# Shaping a nanobody against a glutaredoxin domain protein

The target is a glutaredoxin domain-containing protein from Candidatus Methanomassiliicoccus intestinalis.

Target sequence: MSDLILFTKPDCQKCDYIKKRIPEDVKIRIIDMTTTDGLAEAAYYEILEKNLPILVADEEVVEGAINILSCINSRKD

Starting nanobody: QVQLVETGGGLVQAGGSLRLSCVASGGSYIIDSIGWFRQAPGKERDFVAGIYLSRGTTYYQDSVKGRFTISRDNAKNTVYLQMNSLKPEDTAVYYCKALARRIDDPGRLILVWGRGTLVTVSS

This is the structural model for those sequences.
């Protein structure tokens, strides 16, 4: 089972677009980067300066809503 | 493929200083950021300091602020961690970590770890 983390923020249309399209059989942690714990994980994955949303899949970082959905969908198994 | 090598570790007395180096090599990637992490015996790997190479923005764990400084030398593809006022609790294996952007797929990045360098701070 792969660990998937979706980093998001409030008032983020692209984040909402992805959330609505996550398959129910895919386990994914959704992190609000405006929280203290969210910032700490973002620092660990070196994404503090990146535009959200960001997906972390194991040791891979994915930018862009289309790329993120493609990565999530490949994990439906 | 990106490779990272740390150097500069060693034994130092409390109050002393060390400078760690992280040298990145490899084609087909652009390094977006370099972070320093450390792992003390029996503990998890913890964030220490990071630098985002586009703007040069730096971040530090609270426990090292004012004592450690991260910097870069783009000409040498090297990131440094200057560690001053060292304490025994700074004893750990120090790792650098890169977020590397693929030139042929810029929307997919990888996190790459170095091998680590041991820092021992004696009292």

Every structure and binding outcome here is a prediction drawn from scoring a modelled interface, not a measurement.

## 1. What do S33T, R101V and L109F do to the starting nanobody?

Prediction: The design scores far below the reference (the best design so far, here the starting nanobody).

In the reference, binder Ser33 hydrogen-bonds to target Glu46, Arg101 forms a salt bridge with target Glu63, and Leu109 rests against target Val61 and Glu63. Valine cannot keep that salt bridge, but the variant has no reliable modelled position, so the cause is uncertain.

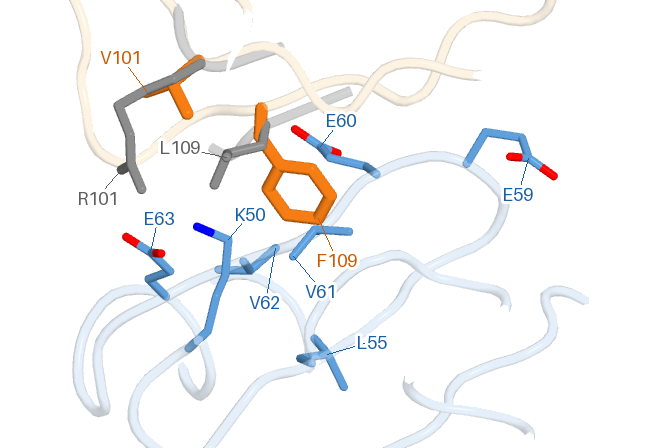
L109F and R101V overlaid on the reference pose, with old side chains gray, new ones orange, and target residues, including Lys50, Val61 and Glu63, blue. Dashes in these pictures mark polar contacts in a single prediction; the text follows the consensus of the predictions, so the two can differ.

## 2. How does the binder fare with I34N, Y52R and A98R?

Prediction: The modelled interaction gets much weaker.

Binder Tyr52 lies against target Glu46, Leu48 and Glu49, while binder Ile34 and Ala98 only graze Glu46. Arginines might seem suited to this acidic patch, yet no convincing complex emerges. Losing the aromatic ring or disturbing the nanobody's fold could be responsible.

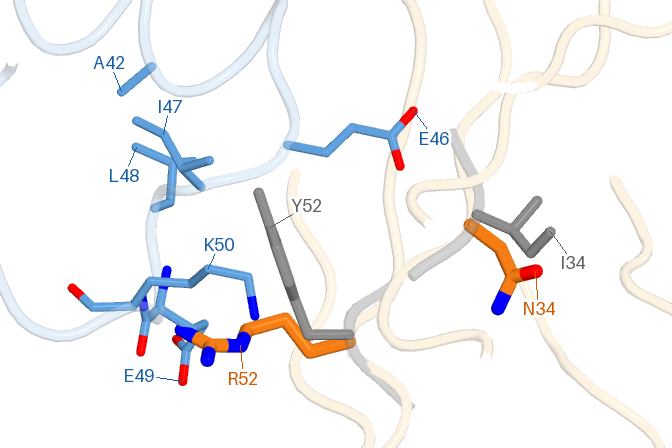
Y52R and I34N overlaid on the reference pose, near target Glu46, Leu48 and Glu49.

## 3. What happens with T57S and L111F?

Prediction: This pair is far inferior by the score.

Binder Thr57 touches target Glu49, and binder Leu111 sits against target Tyr45, Glu59 and Val61. Serine keeps a hydroxyl and phenylalanine stays hydrophobic, yet the variant cannot be placed reliably. The contacts do not explain why.

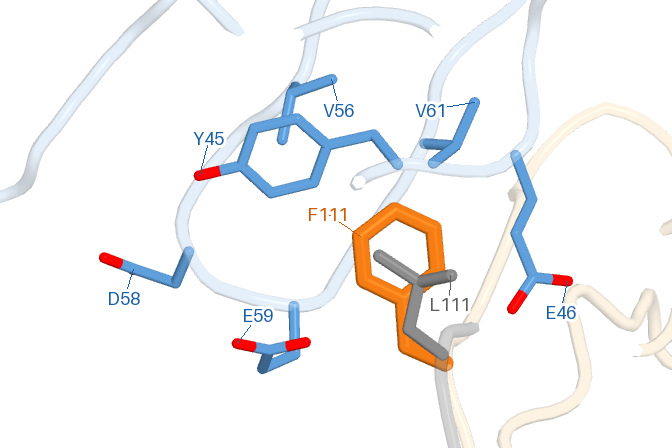
L111F superimposed on the reference pose, beside target Tyr45, Glu59 and Val61.

## 4. Where do G35P, Y52L and L109F lead?

Prediction: The design scores well below the reference.

Binder Gly35 lies at the fringe of target Glu46, and proline could strain its strand. Leucine at binder position 52 cannot supply tyrosine's hydrogen bond to the target's Leu48 backbone, and Phe109 adds bulk beside target Val61. With no dependable complex, these remain possible causes.

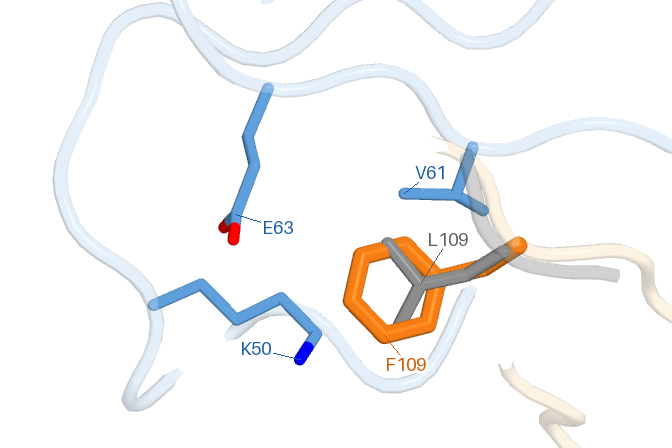
L109F with target Lys50, Val61 and Glu63.

## 5. What is the effect of L99I and L109N?

Prediction: They are predicted to weaken binding greatly.

Both leucines belong to CDR3, the binder's third binding loop, and both touch target Val61. Isoleucine branches closer to the backbone and asparagine is polar, so this hydrophobic cluster may suffer, though the new arrangement is unresolved.

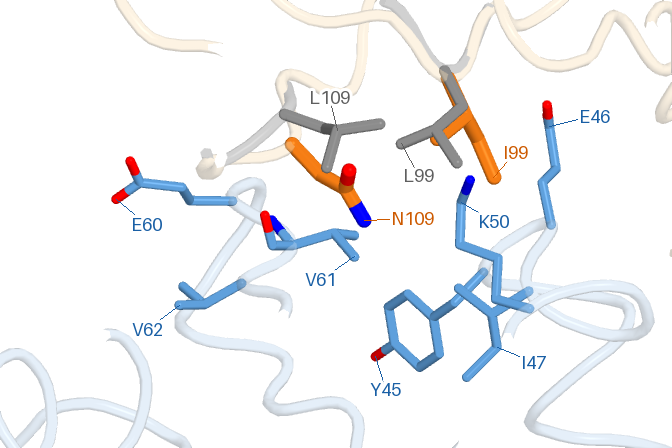
L99I and L109N overlaid on the reference pose, near target Glu46, Lys50 and Val61.

## 6. How do D32I, R101P and G107R compare?

Prediction: Predicted binding is sharply reduced.

Binder Asp32 and Arg101 form salt bridges with target Lys50 and Glu63, respectively, and neither replacement can do so. Binder Gly107 bonds backbone to backbone with Glu63, which may depend on glycine's flexibility. The model finds no trustworthy placement for the variant.

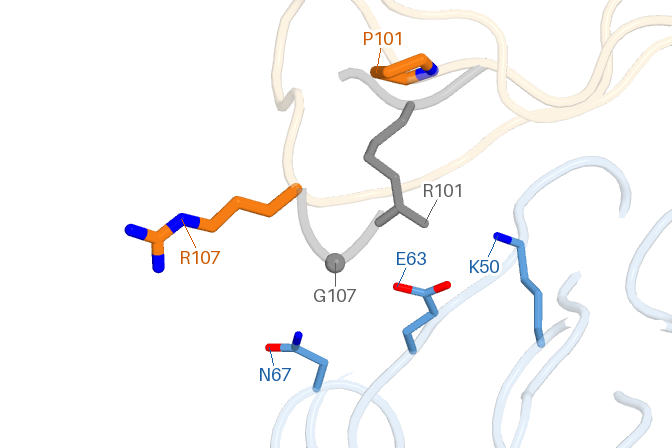
G107R and R101P laid over the reference pose, with target Lys50, Glu63 and Asn67.

## 7. What about D32Q, A98H and G107T?

Prediction: The design is far inferior by the score.

Glutamine removes the binder charge facing target Lys50, histidine enlarges a small residue near target Glu46, and threonine adds a branched side chain beside target Glu63. Any of these could matter, and the complex is too uncertain to separate them.

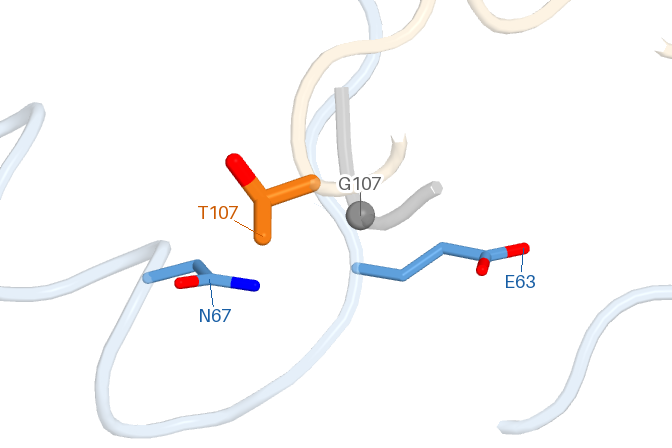
G107T overlaid on the reference pose, beside target Glu63 and Asn67.

## 8. What follows from L99P, G107S and L111F?

Prediction: The modelled interaction gets far weaker.

In the reference, these binder positions make backbone hydrogen bonds to target Glu46, Glu63 and Glu59, respectively. Proline lacks an amide hydrogen, making L99P a plausible culprit, but there is no reliable structure to confirm it.

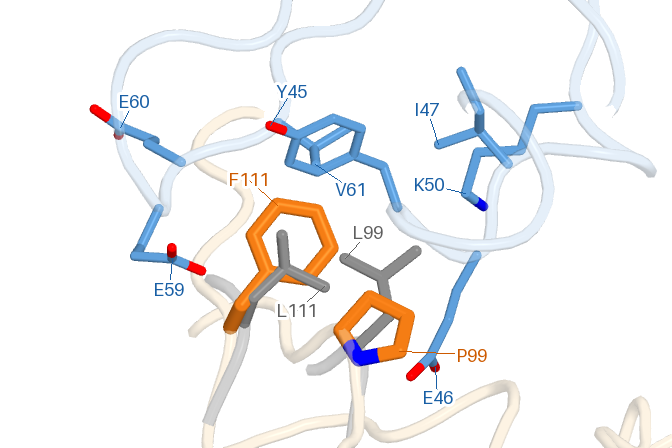
L111F and L99P superimposed on the reference pose, near target Tyr45, Glu46 and Val61.

## 9. How do T57I, K97G and L111P affect the interface?

Prediction: Together they score far below the reference.

The variant's position is unresolved, but the old contacts suggest reasons. Glycine removes the binder's Lys97 side chain, which reaches the target's Tyr44 backbone and Glu46. Proline may disrupt the backbone pairing with target Glu59, and isoleucine removes a hydroxyl beside target Glu49.

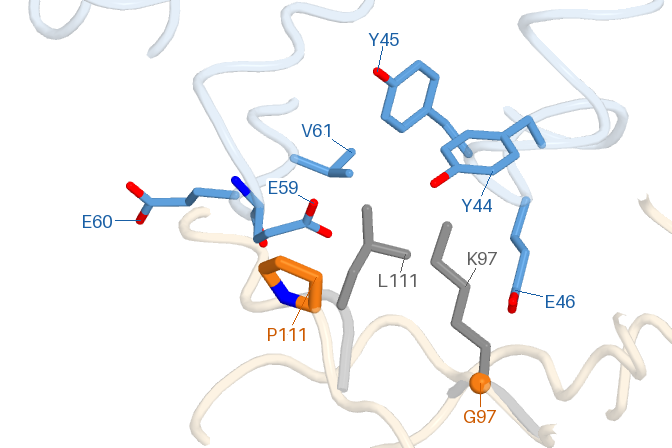
L111P and K97G overlaid on the reference pose, with target Tyr44, Glu46 and Glu59.

## 10. What comes of G35F, T57I and A98F?

Prediction: Predicted binding is greatly reduced.

Binder Gly35 and Ala98 are tiny residues that skim target Glu46, while Thr57 meets target Glu49. Two new rings may crowd the nanobody's core or its binding face, although no credible complex is available to show this.

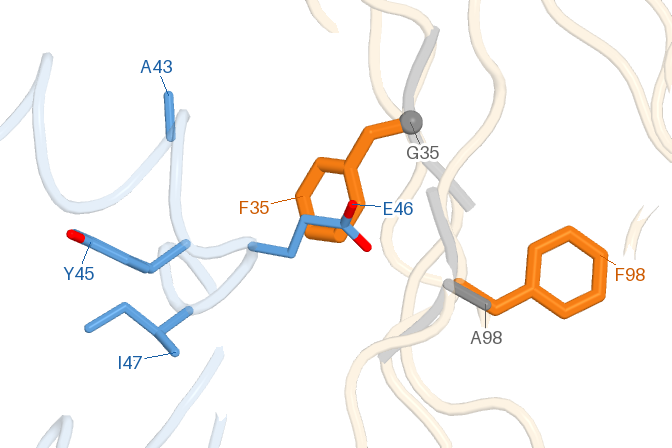
G35F and A98F laid over the reference pose, near target Ala43, Tyr45 and Glu46.

## 11. How does the binder fare with S28G and L109M?

Prediction: The design scores above the reference and replaces it.

Binder Met109 keeps leucine's packing and backbone hydrogen bond with target Val61, and now leans on target Lys50 instead of Glu63. Binder Asp32 also settles against Lys50 and loses its close approach to the like-charged Glu63, while binder Leu99 gives up its Lys50 contact.

Methionine's flexible, unbranched chain may fit this surface better. Binder position 28 has no consistent target contact before or after, but its contribution cannot be excluded.

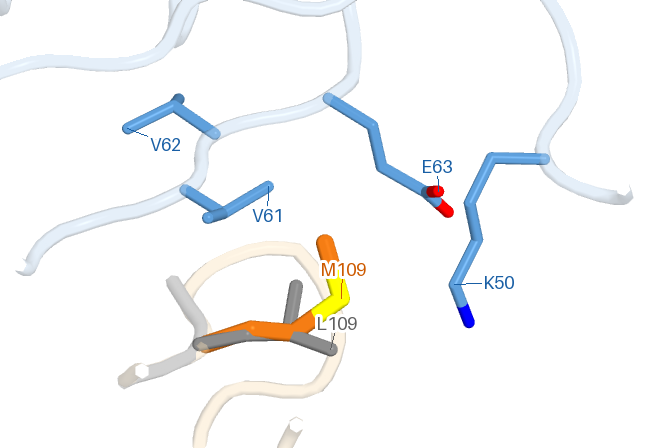
L109M with target Lys50, Val61, Val62 and Glu63.

## 12. What do K97M, R101A and L111F change?

Prediction: The modelled interaction gets much weaker than that of the new reference.

Methionine cannot reproduce the hydrogen bond from binder Lys97 to the target's Tyr44 backbone, and alanine cannot bridge to target Glu63. Losing two positive charges against an acidic surface may be costly. The variant has no dependable placement, leaving the role of Phe111 near target Tyr45 unclear.

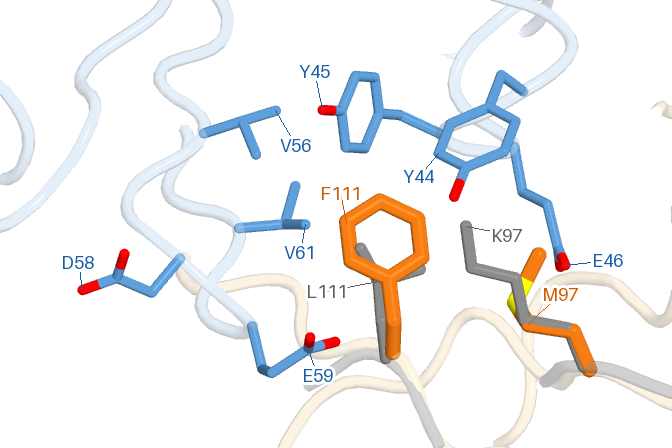
L111F and K97M overlaid on the reference pose, near target Tyr44, Tyr45 and Glu46.

## 13. What happens with T57S, D105N and L111F?

Prediction: Predicted binding is improved, and all three substitutions carry forward.

Binder Phe111 keeps leucine's contacts with target Tyr45 and Val61 and its backbone bond to Glu59, and adds packing against Glu59. Binder Ser57 retains a hydrogen bond to target Glu49 but loses threonine's packing, while position 105 still has no steady partner. Elsewhere, binder Phe47 meets target Ala43, Lys97 gains a salt bridge with target Glu46, and Leu99 replaces Asp32 in packing against target Lys50.

T57S and L111F scored poorly in design 3, so their effect seems to depend on D105N, the inherited S28G and L109M, or both. Perhaps flexible Met109 helps accommodate the ring.

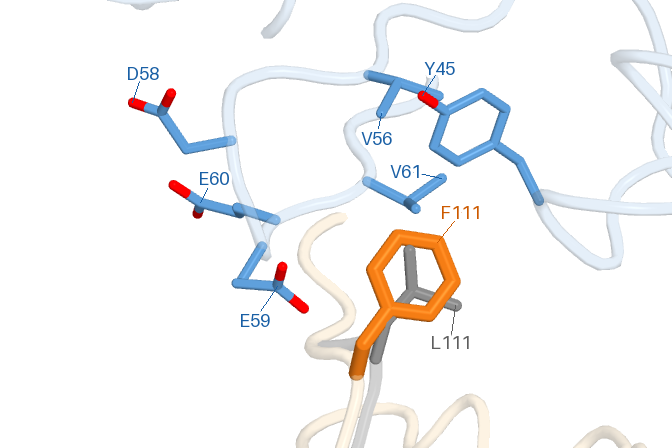
L111F with target Tyr45, Glu59 and Val61.

## 14. Where do S33G and S57Q lead?

Prediction: They are predicted to weaken binding substantially.

The binder's two serines hydrogen-bond to target Glu46 and Glu49, whereas their replacements only brush those residues. Binder Tyr52 also loses its bond to the target's Leu48 backbone, and Tyr59 loses its bond to Glu49 while gaining contact with target Ala43. Small hydroxyl-bearing residues may support a wider network here, though neither substitution is tested alone.

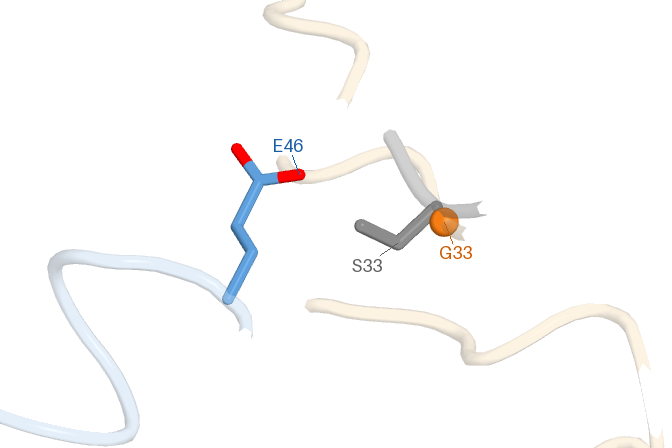
S33G beside target Glu46.

## 15. What is the effect of S33P and G107W?

Prediction: The design is far inferior by the score.

Proline removes the binder hydroxyl that bonds to target Glu46, and tryptophan puts a large ring where glycine pairs with the target's Glu63 backbone. Both are plausible liabilities, but the new contacts cannot be modelled with confidence.

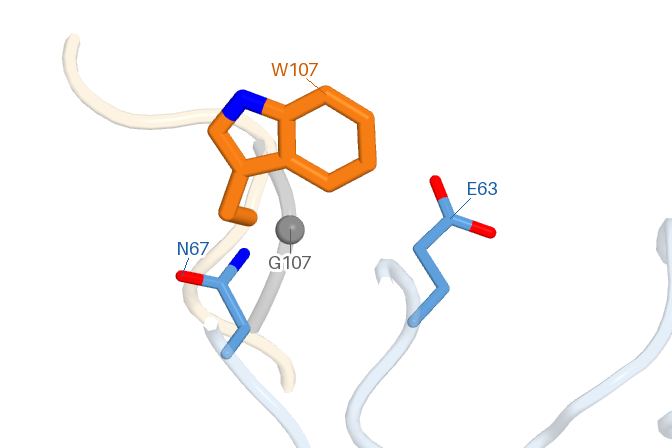
G107W superimposed on the reference pose, near target Glu63 and Asn67.

## 16. How do I34Y, K97S and M109N compare?

Prediction: They score far below the reference.

Binder Ile34 hardly reaches target Glu46, but Lys97 forms a salt bridge with it that serine cannot replace. Asparagine is shorter and more polar than Met109, which spans target Lys50, Val61 and Glu63. Lost charge and packing may both count, although the variant's placement is uncertain.

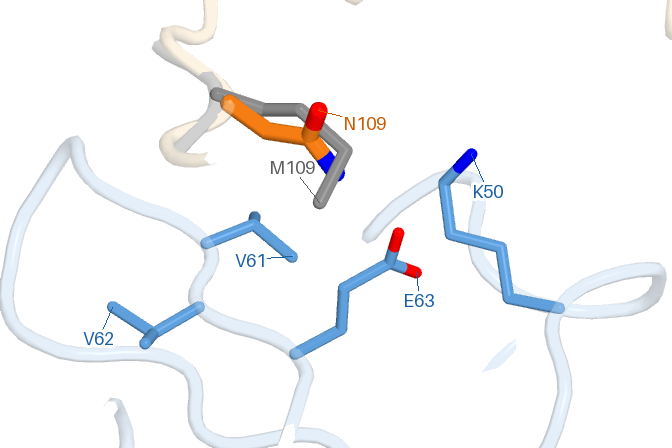
M109N overlaid on the reference pose, with target Lys50, Val61 and Glu63.

## 17. What about Y52N and F111L?

Prediction: Predicted binding is strongly reduced.

Binder Asn52 touches and hydrogen-bonds to target Glu49 but loses tyrosine's contacts with Glu46 and Leu48. Binder Leu111 keeps the backbone bond to target Glu59 without packing against it, and the salt bridge from Lys97 to target Glu46 disappears. Aromatic rings seem to cover these surfaces better, though their separate contributions are unknown.

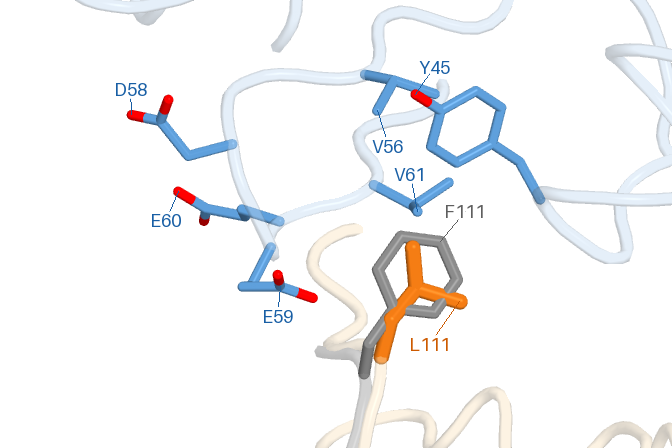
F111L with target Tyr45, Glu59 and Val61.

## 18. What follows from S57G, R102P and I110K?

Prediction: The design is superior by the score and becomes the reference.

Binder Gly57 gives up serine's hydrogen bond to target Glu49. Binder Arg102, which originally bridged to target Glu60, has no stable contact by this stage, and neither does proline. Lys110, like isoleucine, only skims target Glu59 and Glu60.

These contacts do not explain the gain. Proline might stiffen CDR3, and lysine might be attracted to the nearby acids.

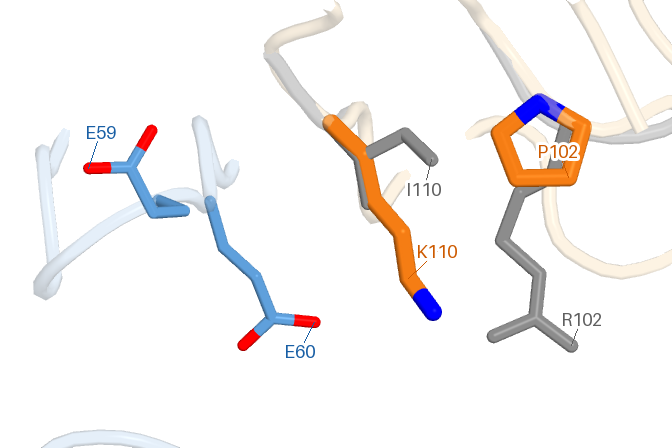
I110K and R102P with target Glu59 and Glu60.

## 19. What do Y59K, K97W and A98F change?

Prediction: The modelled interaction gets much weaker, so the reference stays.

The binder adopts a different pose. Its Lys59 forms salt bridges with target Glu46 and Glu49 but loses tyrosine's contact with Leu48. Binder Trp97 rests on target Leu48 in place of lysine's bonds to Tyr44 and Glu46, and Phe98 lacks even alanine's slight contact with Glu46. The new salt bridges apparently cannot compensate for losing the earlier arrangement.

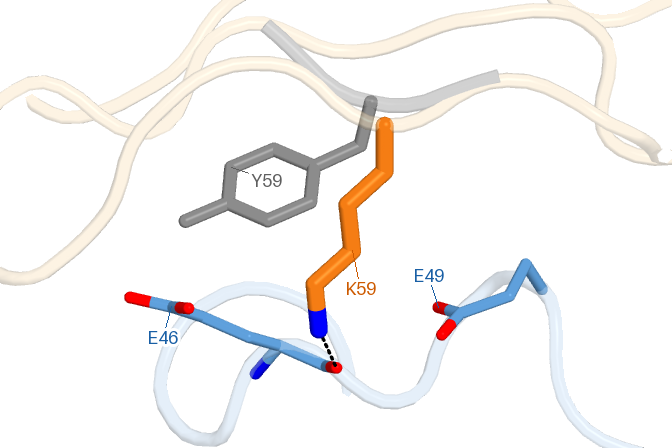
Y59K near target Glu46 and Glu49, with the old binder overlaid on the new pose.

## The resulting nanobody

Design 18 is the best overall and scores far above the start. It carries S28G, T57G (by way of serine), R102P, D105N, L109M, I110K and L111F, and its interface is modelled with confidence.

Final sequence: QVQLVETGGGLVQAGGSLRLSCVASGGGYIIDSIGWFRQAPGKERDFVAGIYLSRGGTYYQDSVKGRFTISRDNAKNTVYLQMNSLKPEDTAVYYCKALARPIDNPGRMKFVWGRGTLVTVSS

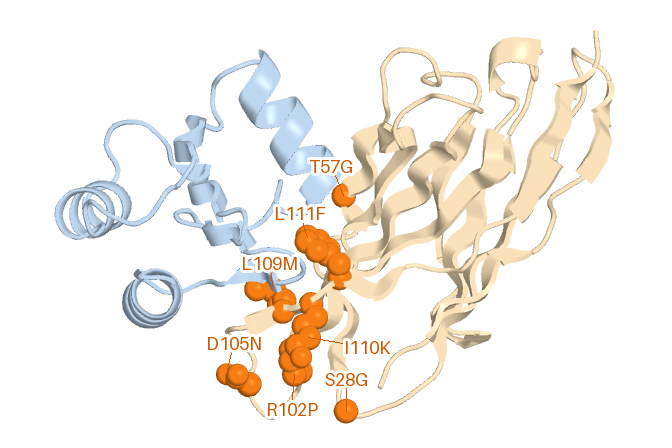
The whole final complex, with the target pale blue, the binder pale orange, and side chains that differ from the start as orange spheres.

## What this target wants from a binder

The predictions favor a CDR3 that pairs backbone to backbone with the target, joining binder positions 107, 109 and 111 to target Glu63, Val61 and Glu59. Glycine suits position 107, while hydrophobic Leu99, Met109 and Phe111 gather around target Val61. The value of Phe111 appears to depend on the surrounding sequence.

Around target Glu46, Leu48 and Glu49, the favored binder offers a small hydroxyl at 33, lysine at 97 and tyrosines at 52 and 59. Position 57 can do without a side chain. Complementary charges complete the interface, with binder Asp32, Arg101 and Arg108 facing target Lys50, Glu63 and Glu60, while framework Phe37 and Phe47 cover target Tyr44 and Ala43.

The predictions disfavor designs that strip the charges at binder positions 32, 97 or 101, replace Tyr52, enlarge Gly35, Ala98 or Gly107, put asparagine at 109, or introduce proline at contacting positions. Because the substitutions always came in groups, these are patterns across designs, and no single change is established as the cause.